Side-chain swaps in an antibody Fv modelled against a GYD domain protein

The target was a GYD domain-containing protein from Alphaproteobacteria.

Target sequence: MSQLVLYMVKYENDQKRAMVKNPDMRDRAAIHRKAIADFGGRPIAQFGSYGEYDMVYIYEMPDDAALVANLHLTDSFGLAKYSKAIPLMDMEDFVRSMALADETPTDYSPAGE

Starting Fv, numbered sequentially along each chain: VH: QVQLQQSGPELVRPGASVKMSCKASGYTSPYAQFHWVKQRPGQALEWIGMISLHTGDTTLNQKFRGKATLNVDKSSNTAYMQLSSLTSEDSAVYYCARQHGYDLYWGQGTTLTVSS VL: DIQMTQSPASLSASVGETVTITCRASENVYGFLTWYQQKQGKSPQLLVYNADNLAEGVPSRFSGSGSGTQFSLKINSLQPEDFGGYFCQHDRLFRWTFGGGTKLEVK

Structure prediction before any mutation:
């Protein structure tokens, strides 16, 4: 089953310094596009960030196995201080999930109600 | 650089089943999908479904649920499609195509004739 | 499912003219749109992938454009070999839907 993914990465300080000092290391988006493509994926959007994360990528992977294999490979490079891969869904599917929740019988209620 | 070779033409009777093959050769990645497509004479192309080479997971167009079954043999890099309960509406050319990211290759097609 | 609406269904033109074929997706497909040429009795031949990338060996008189839900294939200065069938296809989420096709005939 295909996966739409938001991937955010914060690089180790020495990696960011290397990017500052070395022009060949600056285009991290090209490196990420190649890594995704090797696993059959396709990029949607790529951004630099000036918040908590350094780079933000949105892409499509053909299935969970390809996604996780790509994440293992990327992590094995040791470049990230931390990263997150957040599965996304289309808004139509998300809206449908709200209707499904409303339709499901349950005994559960919020605490204090 | 990838080449797809599909199995030869099939002539079958209504109610029978048929199994077609699509073998990929050349440089190939395991992270590929095989797609199957139907085209009746003079009509548009119709997507049947796809199968992931490395997981074996399938996705079918709803129209073909119960009609088509997809399989893959990872060791031979070959995809298979079985069509069941054949009728004259199933007479068509069937294409396989291999997708790996943006890379897309088509087979030559397999002609299926369902004749009483 | 995402529907693809292709227009025109048929088109007559002369050698040397410029033509445009369009496809509209019912939902956002980003740039995941492919254009094919198909001659009668042959497999589809890739022209443009990812909306605007020319496939290897395709003459520069072909070009694709668009994103999201609106896409176009333009053929500048038609050559005799350009007459035939054309269709679009989206592959968003690795699911495929084809446009209905355009028959390009010599006037």
């Amino acid at each position: 089953m295909s996966q739409l993914v938001l991937y955010m990465v914060k690089y180790e300080n020495d990696q960011k310094r290397a990017m500052v000092k070395n022009p060949d290391m600056r285009d991290r988006a090209a490196i990420h596009r190649k890594a995704i493509a090797d696993f059959g994926g396709r990029p949607i959007a790529q951004f630099g960030s000036y918040g908590e994360y350094d780079m933000v990528y949105i892409y499509e992977m053909p299935d969970d196995a390809a996604l996780v294999a790509n994440l293992h490979l990327t992590d094995s490079f040791g470049l990230a201080k931390y990263s997150k891969a957040i599965p996304l869904m289309d808004m139509e599917d998300f809206v449908r999930s709200m209707a499904l929740a409303d339709e499901t019988p349950t005994d559960y209620s919020p605490a204090g109600e | 650089q990838v080449q797809l070779q599909q199995s030869g033409p099939e002539l079958v009777r209504p109610g029978a089943s048929v199994k077609m093959s699509c073998k990929a050769s050349g440089y190939t990645s395991p992270y590929a999908q095989f797609h199957w497509v139907k085209q009746r004479p003079g009509q548009a192309l119709e997507w049947i479904g796809m199968i992931s080479l490395h997981t074996g997971d399938t996705t079918l167009n709803q129209k073909f649920r119960g009609k088509a079954t997809l399989n893959v043999d990872k060791s031979s890099n070959t995809a298979y499609m079985q069509l069941s309960s054949l009728t004259s509406e199933d007479s068509a050319v069937y294409y396989c195509a291999r997708q790996h990211g943006y890379d897309l290759y088509w087979g030559q097609g397999t002609t299926l004739t369902v004749s009483s | 499912d995402i529907q693809m609406t292709q227009s025109p269904a048929s088109l007559s033109a002369s050698v040397g003219e410029t033509v445009t074929i369009t496809c509209r997706a019912s939902e956002n497909v980003y740039g995941f749109l492919t254009w094919y040429q198909q001659k009668q009795g042959k497999s589809p031949q890739l022209l443009v992938y990812n909306a605007d990338n020319l496939a290897e060996g395709v003459p520069s008189r072909f070009s694709g454009s668009g994103s999201g839900t609106q896409f176009s294939l333009k053929i500048n200065s038609l050559q005799p070999e350009d007459f035939g069938g054309y269709f679009c296809q989206h592959d968003r989420l690795f699911r495929w839907t084809f446009g209905g096709g355009t028959k390009l005939e010599v006037k």

All structures and binding outcomes were computed predictions, and none was measured.

1. Heavy His54→Phe + light Asp91→Glu moved predicted binding in neither direction. In heavy CDR-H2, phenylalanine exchanged a hydrogen bond to target Asp63 for packing against target Ala65. In light CDR-L3, the longer glutamate kept the salt bridge to target Arg42 but lost the backbone hydrogen bond to it. Gains and losses may have cancelled, and the starting Fv remained the working design.

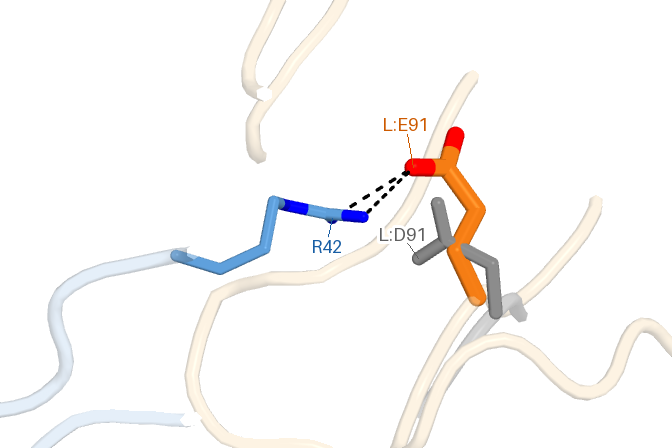
Light Asp91→Glu beside target Arg42, with the old side chain in gray, the new one in orange and the target in blue. Here and below, any dashes link polar atoms that lie close in one sampled model; the text goes by what most predictions agree on, which may be fewer bonds.

2. Once the binder acquired heavy Tyr102→Phe, the complex was predicted to be more stable. Either ring at this CDR-H3 position lay against target Arg42 and Pro43, while heavy His54 gained packing with target Asp63. The tyrosine hydroxyl had shown no hydrogen bond to the target, so its removal may have spared the cost of stripping water from an unpaired polar group. This candidate became the working design.

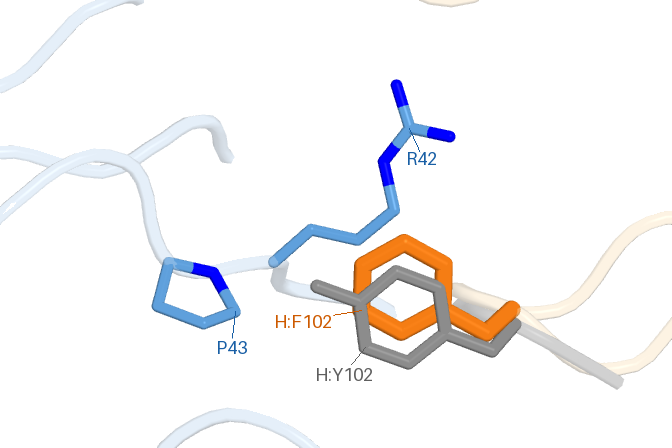
Heavy Tyr102→Phe with target Arg42 and Pro43.

3. Heavy Ser52→Asp + heavy Phe102→Pro + light Arg95→Lys was a probable impairment to modelled binding. Heavy Ser52 in CDR-H2 had only grazed target Asp63, and aspartate set a second negative charge beside it. Proline met target Ala37 in place of the ring's partners, Arg42 and Pro43. Light position 95 made no lasting contact with either side chain. Repulsion and lost packing were both plausible causes, and the swaps were discarded.

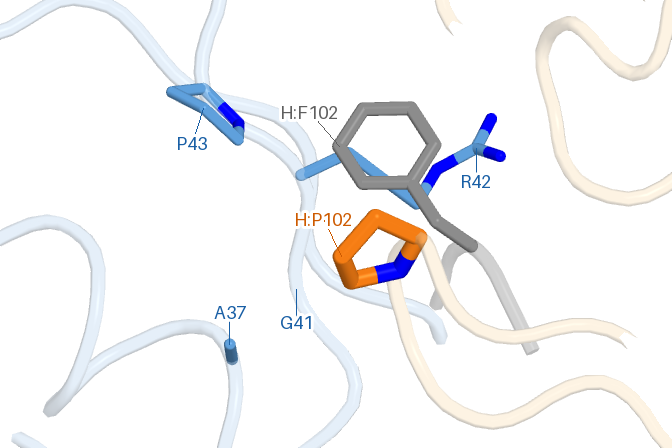
Heavy Phe102→Pro with target Ala37, Gly41, Arg42 and Pro43.

4. With light Tyr30→Met, the direction of predicted binding was downward. Both residues rested on target Ile44 from CDR-L1, so a change of partner did not explain the decline. A rigid ring may have covered the branched isoleucine better than a flexible chain could. The working design kept tyrosine.

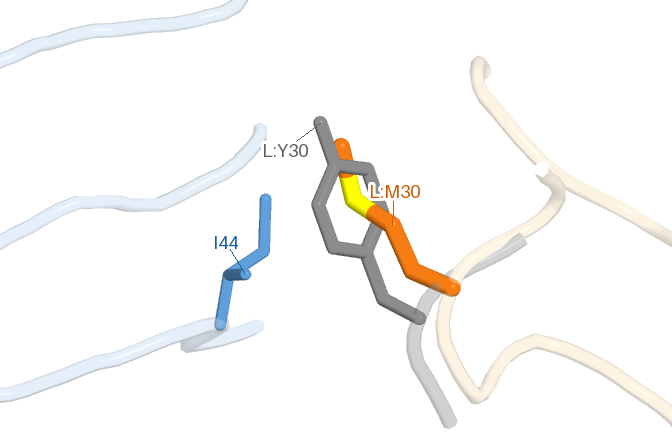
Light Tyr30→Met with target Ile44.

5. Given heavy Gly101→Ile, the complex was expected to be far less stable. This CDR-H3 glycine had skimmed target Gly40, Gly41 and Arg42, whereas the candidate could not be placed reliably on the target. The loop probably ran too close to the surface for a bulky, branched residue, or needed a backbone shape that favored glycine. The swap was dropped.

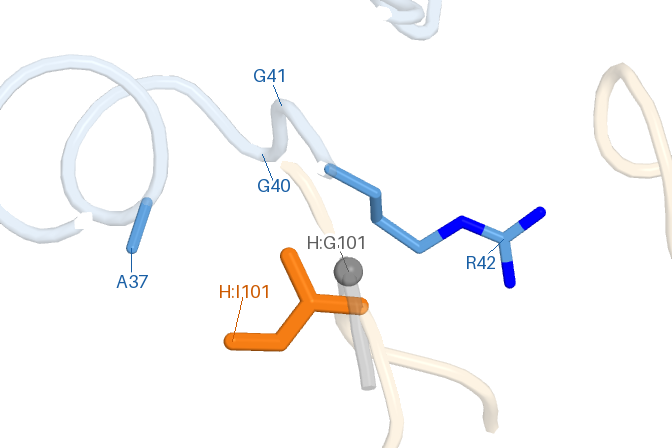
Heavy Gly101→Ile with target Ala37, Gly40, Gly41 and Arg42.

6. Heavy Ser52→Asn was a probable wash for predicted binding. The neutral amide turned serine's marginal contact with target Asp63 into a hydrogen bond. That bond may only have repaid the hydrogen bonds to water that it displaced, and the working design was left unchanged.

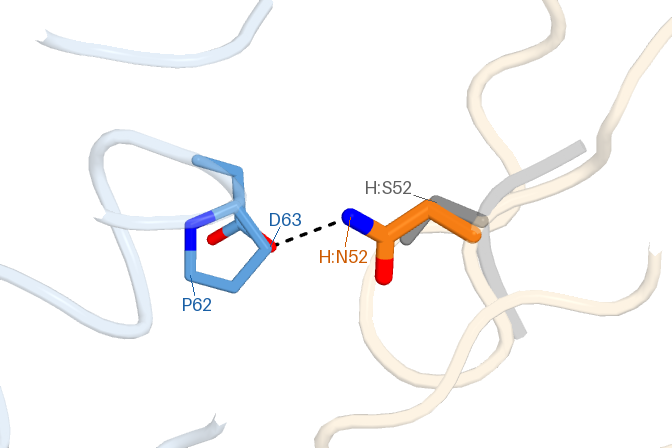
Heavy Ser52→Asn with target Pro62 and Asp63.

7. Light Phe32→Tyr sent predicted binding sharply downward. The CDR-L1 phenylalanine had nestled among target Arg42, Ile44 and Glu60, and one added hydroxyl left the model without a dependable binding orientation. The site apparently lacked either the room or a suitably placed partner for a polar ring tip. Phenylalanine was retained.

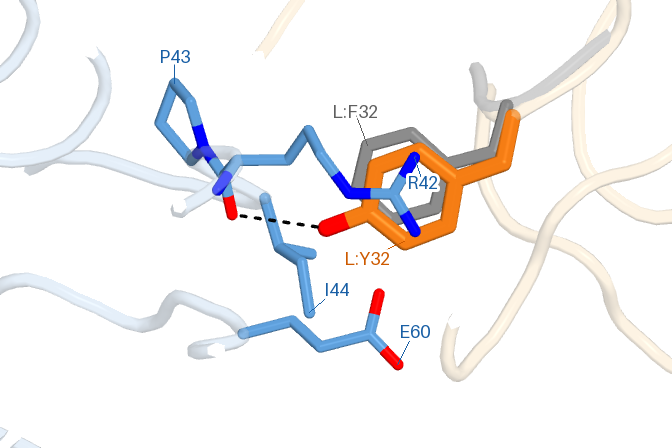
Light Phe32→Tyr with target Arg42, Pro43, Ile44 and Glu60.

8. With heavy Thr55→Tyr + light Phe32→Arg in the binder, the complex was predicted to be much less stable. Its geometry was too uncertain to assign new contacts. Arginine would have replaced the ring with a positive charge near target Arg42, while tyrosine would have added bulk where the CDR-H2 threonine had brushed target Asp63 and Ala65. The sensitivity of light position 32 made it a suspect, although the swaps were not separated. Neither was kept.

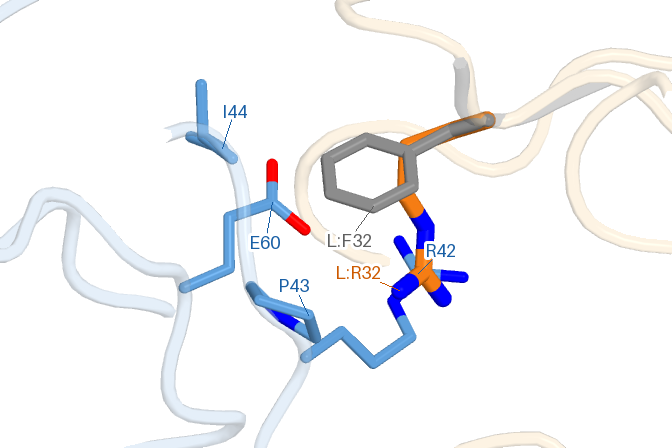
Light Phe32→Arg laid onto the earlier design's pose, with target Arg42, Pro43, Ile44 and Glu60.

9. Heavy Ser29→Ala + heavy Phe102→Ala + light Phe94→Tyr amounted to a probable wash in computed binding. The alanines gave up a faint CDR-H1 contact with target Asp38 and the CDR-H3 packing on target Arg42 and Pro43. Light Tyr94 preserved the CDR-L3 ring's contacts and added hydrogen bonds to target Arg42 and the backbone of target Gly40 and Glu60, although light Leu93 lost its hold on target Ser2. The new bonds may have offset the losses. The working design stood.

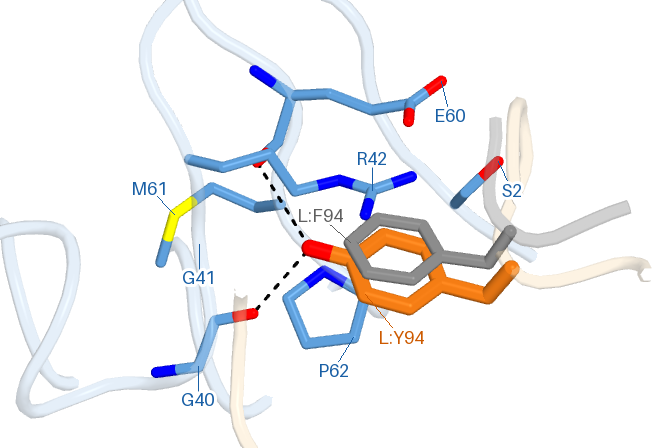
Light Phe94→Tyr with target residues including Gly40, Arg42, Glu60, Met61 and Pro62.

10. For light Arg92→Tyr, the direction of predicted binding was upward. This CDR-L3 residue traded a salt bridge with target Asp90 for a hydrogen bond to it, and gained packing against target Leu4. Exposed salt bridges often contribute little, so a ring offering both nonpolar surface and a hydroxyl may have suited this mixed patch better, despite some packing lost elsewhere. The swap entered the working design.

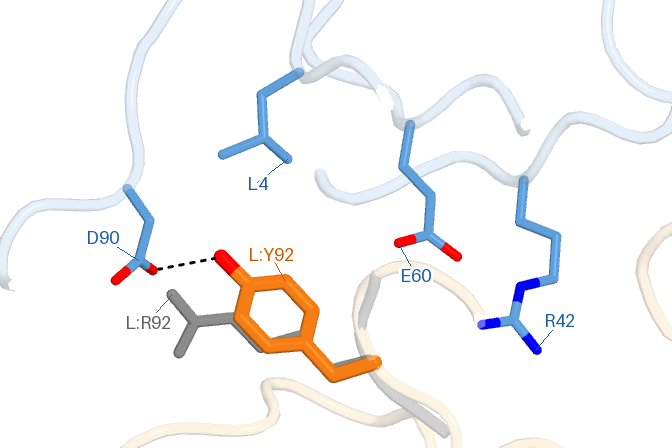
Light Arg92→Tyr with target Leu4, Arg42, Glu60 and Asp90.

11. Light Asp91→Val + light Tyr92→Phe + light Phe94→Leu was predicted to be a severe impairment. No trustworthy arrangement of the complex emerged. The swaps removed from CDR-L3 the carboxylate paired with target Arg42, the hydroxyl available to target Asp90, and the ring lying over target Glu60, Met61 and Pro62. Any of these losses could have mattered, and the candidate was set aside.

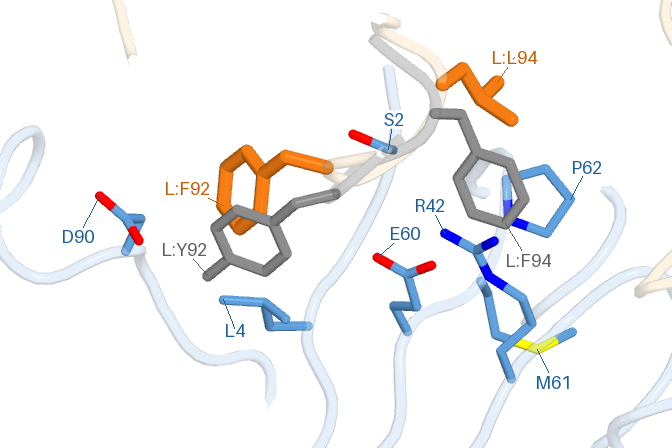
Light Phe94→Leu + light Tyr92→Phe laid onto the earlier design's pose, with target residues including Leu4, Glu60, Pro62 and Asp90.

12. When the binder took on heavy Gln33→Val + heavy Ser52→Thr + light Tyr30→Phe, the modelled complex became more stable. Heavy Thr52 kept the hydrogen bond to target Asp63 that serine had by then formed, and added packing on target Pro62 and Asp63. Heavy position 33 in CDR-H1 still scarcely reached target Pro62, and light Phe30 still covered target Ile44. Heavy Thr55 and Asp57 gained hydrogen bonds to target Asp63 and the Met1 backbone respectively, while heavy His100 lost its bond to target Ala37. A snugger CDR-H2 was a plausible explanation, but no single swap could be credited. All three were carried forward.

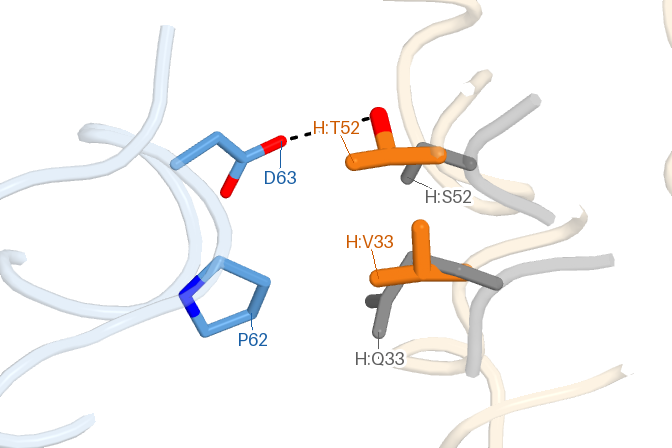
Heavy Ser52→Thr + heavy Gln33→Val with target Pro62 and Asp63.

13. Heavy Gly101→Ser + light Tyr92→Lys + light Leu93→Ile took predicted binding steeply downward. The contacts did not account for this. Serine formed hydrogen bonds with the backbone of target Gly40 and Gly41, and lysine made a salt bridge with target Asp90. Isoleucine kept the backbone bonds to target Ser2 and Glu60 while shifting its packing from target Leu4 to Asp90. The result was nonetheless consistent with the earlier preferences for heavy Gly101 and light Tyr92, and none of the swaps was adopted.

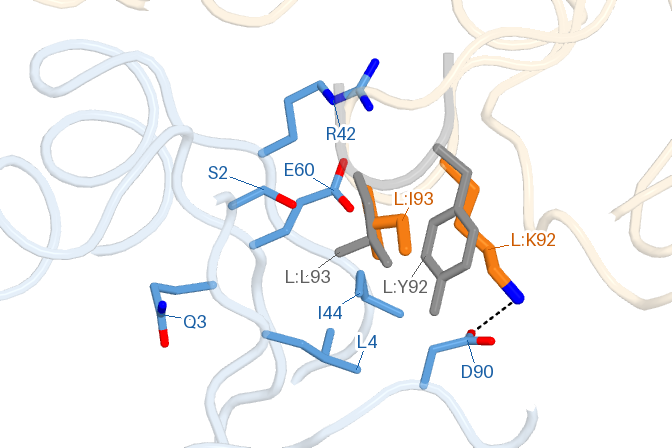
Light Leu93→Ile + light Tyr92→Lys with target residues including Ser2, Leu4, Glu60 and Asp90.

14. Carrying heavy Tyr31→Met + light Phe32→Tyr + light Phe94→Lys, the binder was expected to form a far less stable complex. The model gave no convincing placement. Methionine removed the CDR-H1 ring from target Phe39 and Ala66, and lysine removed the ring from target Glu60, Met61 and Pro62. Because light Phe32→Tyr alone had already caused a large predicted loss, little could be inferred about its companions. The working design was unchanged.

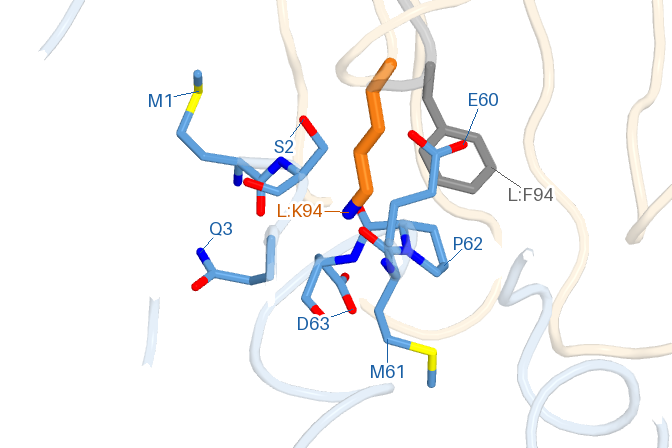
Light Phe94→Lys laid onto the earlier design's pose, with target residues including Ser2, Glu60, Met61 and Pro62.

15. Heavy Thr55→Ser + heavy Leu104→Thr was a probable improvement in predicted binding. Serine maintained the hydrogen bond to target Asp63, and heavy position 104 in CDR-H3 had no persistent target contact before or after. Heavy His54 and Asp57 now packed against target Asp63, and heavy His100 recovered its bond to the backbone of target Ala37. Either swap might have helped indirectly by letting the loops settle, and both were kept.

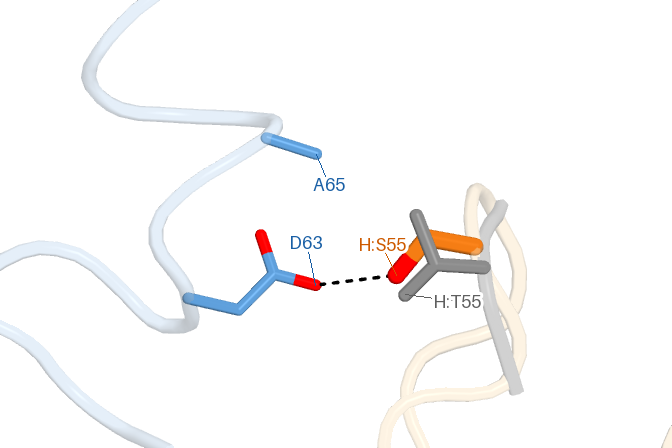
Heavy Thr55→Ser with target Asp63 and Ala65.

Candidate 15 was the best overall, with a confidently modelled interface and far better predicted binding than the starting Fv. It carried heavy Gln33→Val + heavy Ser52→Thr + heavy Thr55→Ser + heavy Tyr102→Phe + heavy Leu104→Thr + light Tyr30→Phe + light Arg92→Tyr.

Final sequence: VH: QVQLQQSGPELVRPGASVKMSCKASGYTSPYAVFHWVKQRPGQALEWIGMITLHSGDTTLNQKFRGKATLNVDKSSNTAYMQLSSLTSEDSAVYYCARQHGFDTYWGQGTTLTVSS VL: DIQMTQSPASLSASVGETVTITCRASENVFGFLTWYQQKQGKSPQLLVYNADNLAEGVPSRFSGSGSGTQFSLKINSLQPEDFGGYFCQHDYLFRWTFGGGTKLEVK

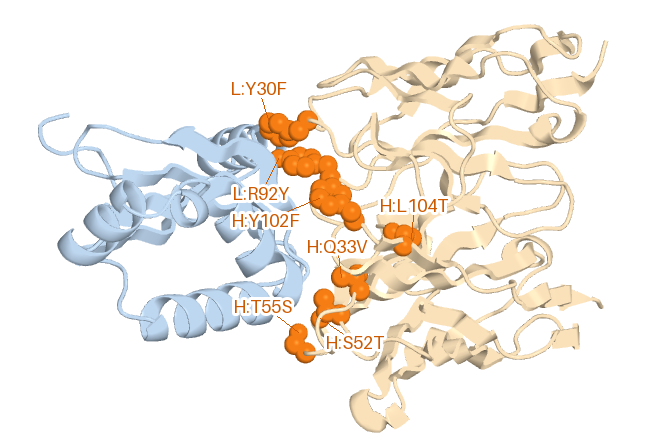
The final complex, with the target in pale blue, the binder in pale orange and the side chains that differ from the start as orange spheres.

The predictions favored aromatic cover for the target strand from Arg42 to Ile44: phenylalanine at light 32 and heavy 102, and a ring at light 30, with glycine at heavy 101 where the loop passed close. In CDR-L3 they preferred tyrosine to arginine at light 92, opposite target Asp90. The best design also retained light Asp91 paired with target Arg42, light Leu93 and Phe94 around target Glu60, heavy His100 at target Ala37, and heavy Tyr31 on target Phe39 and Ala66, although none of these was tested alone. Around target Asp63, the favored combination placed small, neutral hydroxyl residues at heavy 52 and 55 alongside heavy His54.

The predictions most clearly disfavored a ring hydroxyl at light 32 and bulk at heavy 101, followed by methionine at light 30. Evidence from combined swaps also cautioned against an acid at heavy 52 and against stripping CDR-L3 of its polar groups. Extra hydrogen bonds or salt bridges did not by themselves ensure better predicted binding.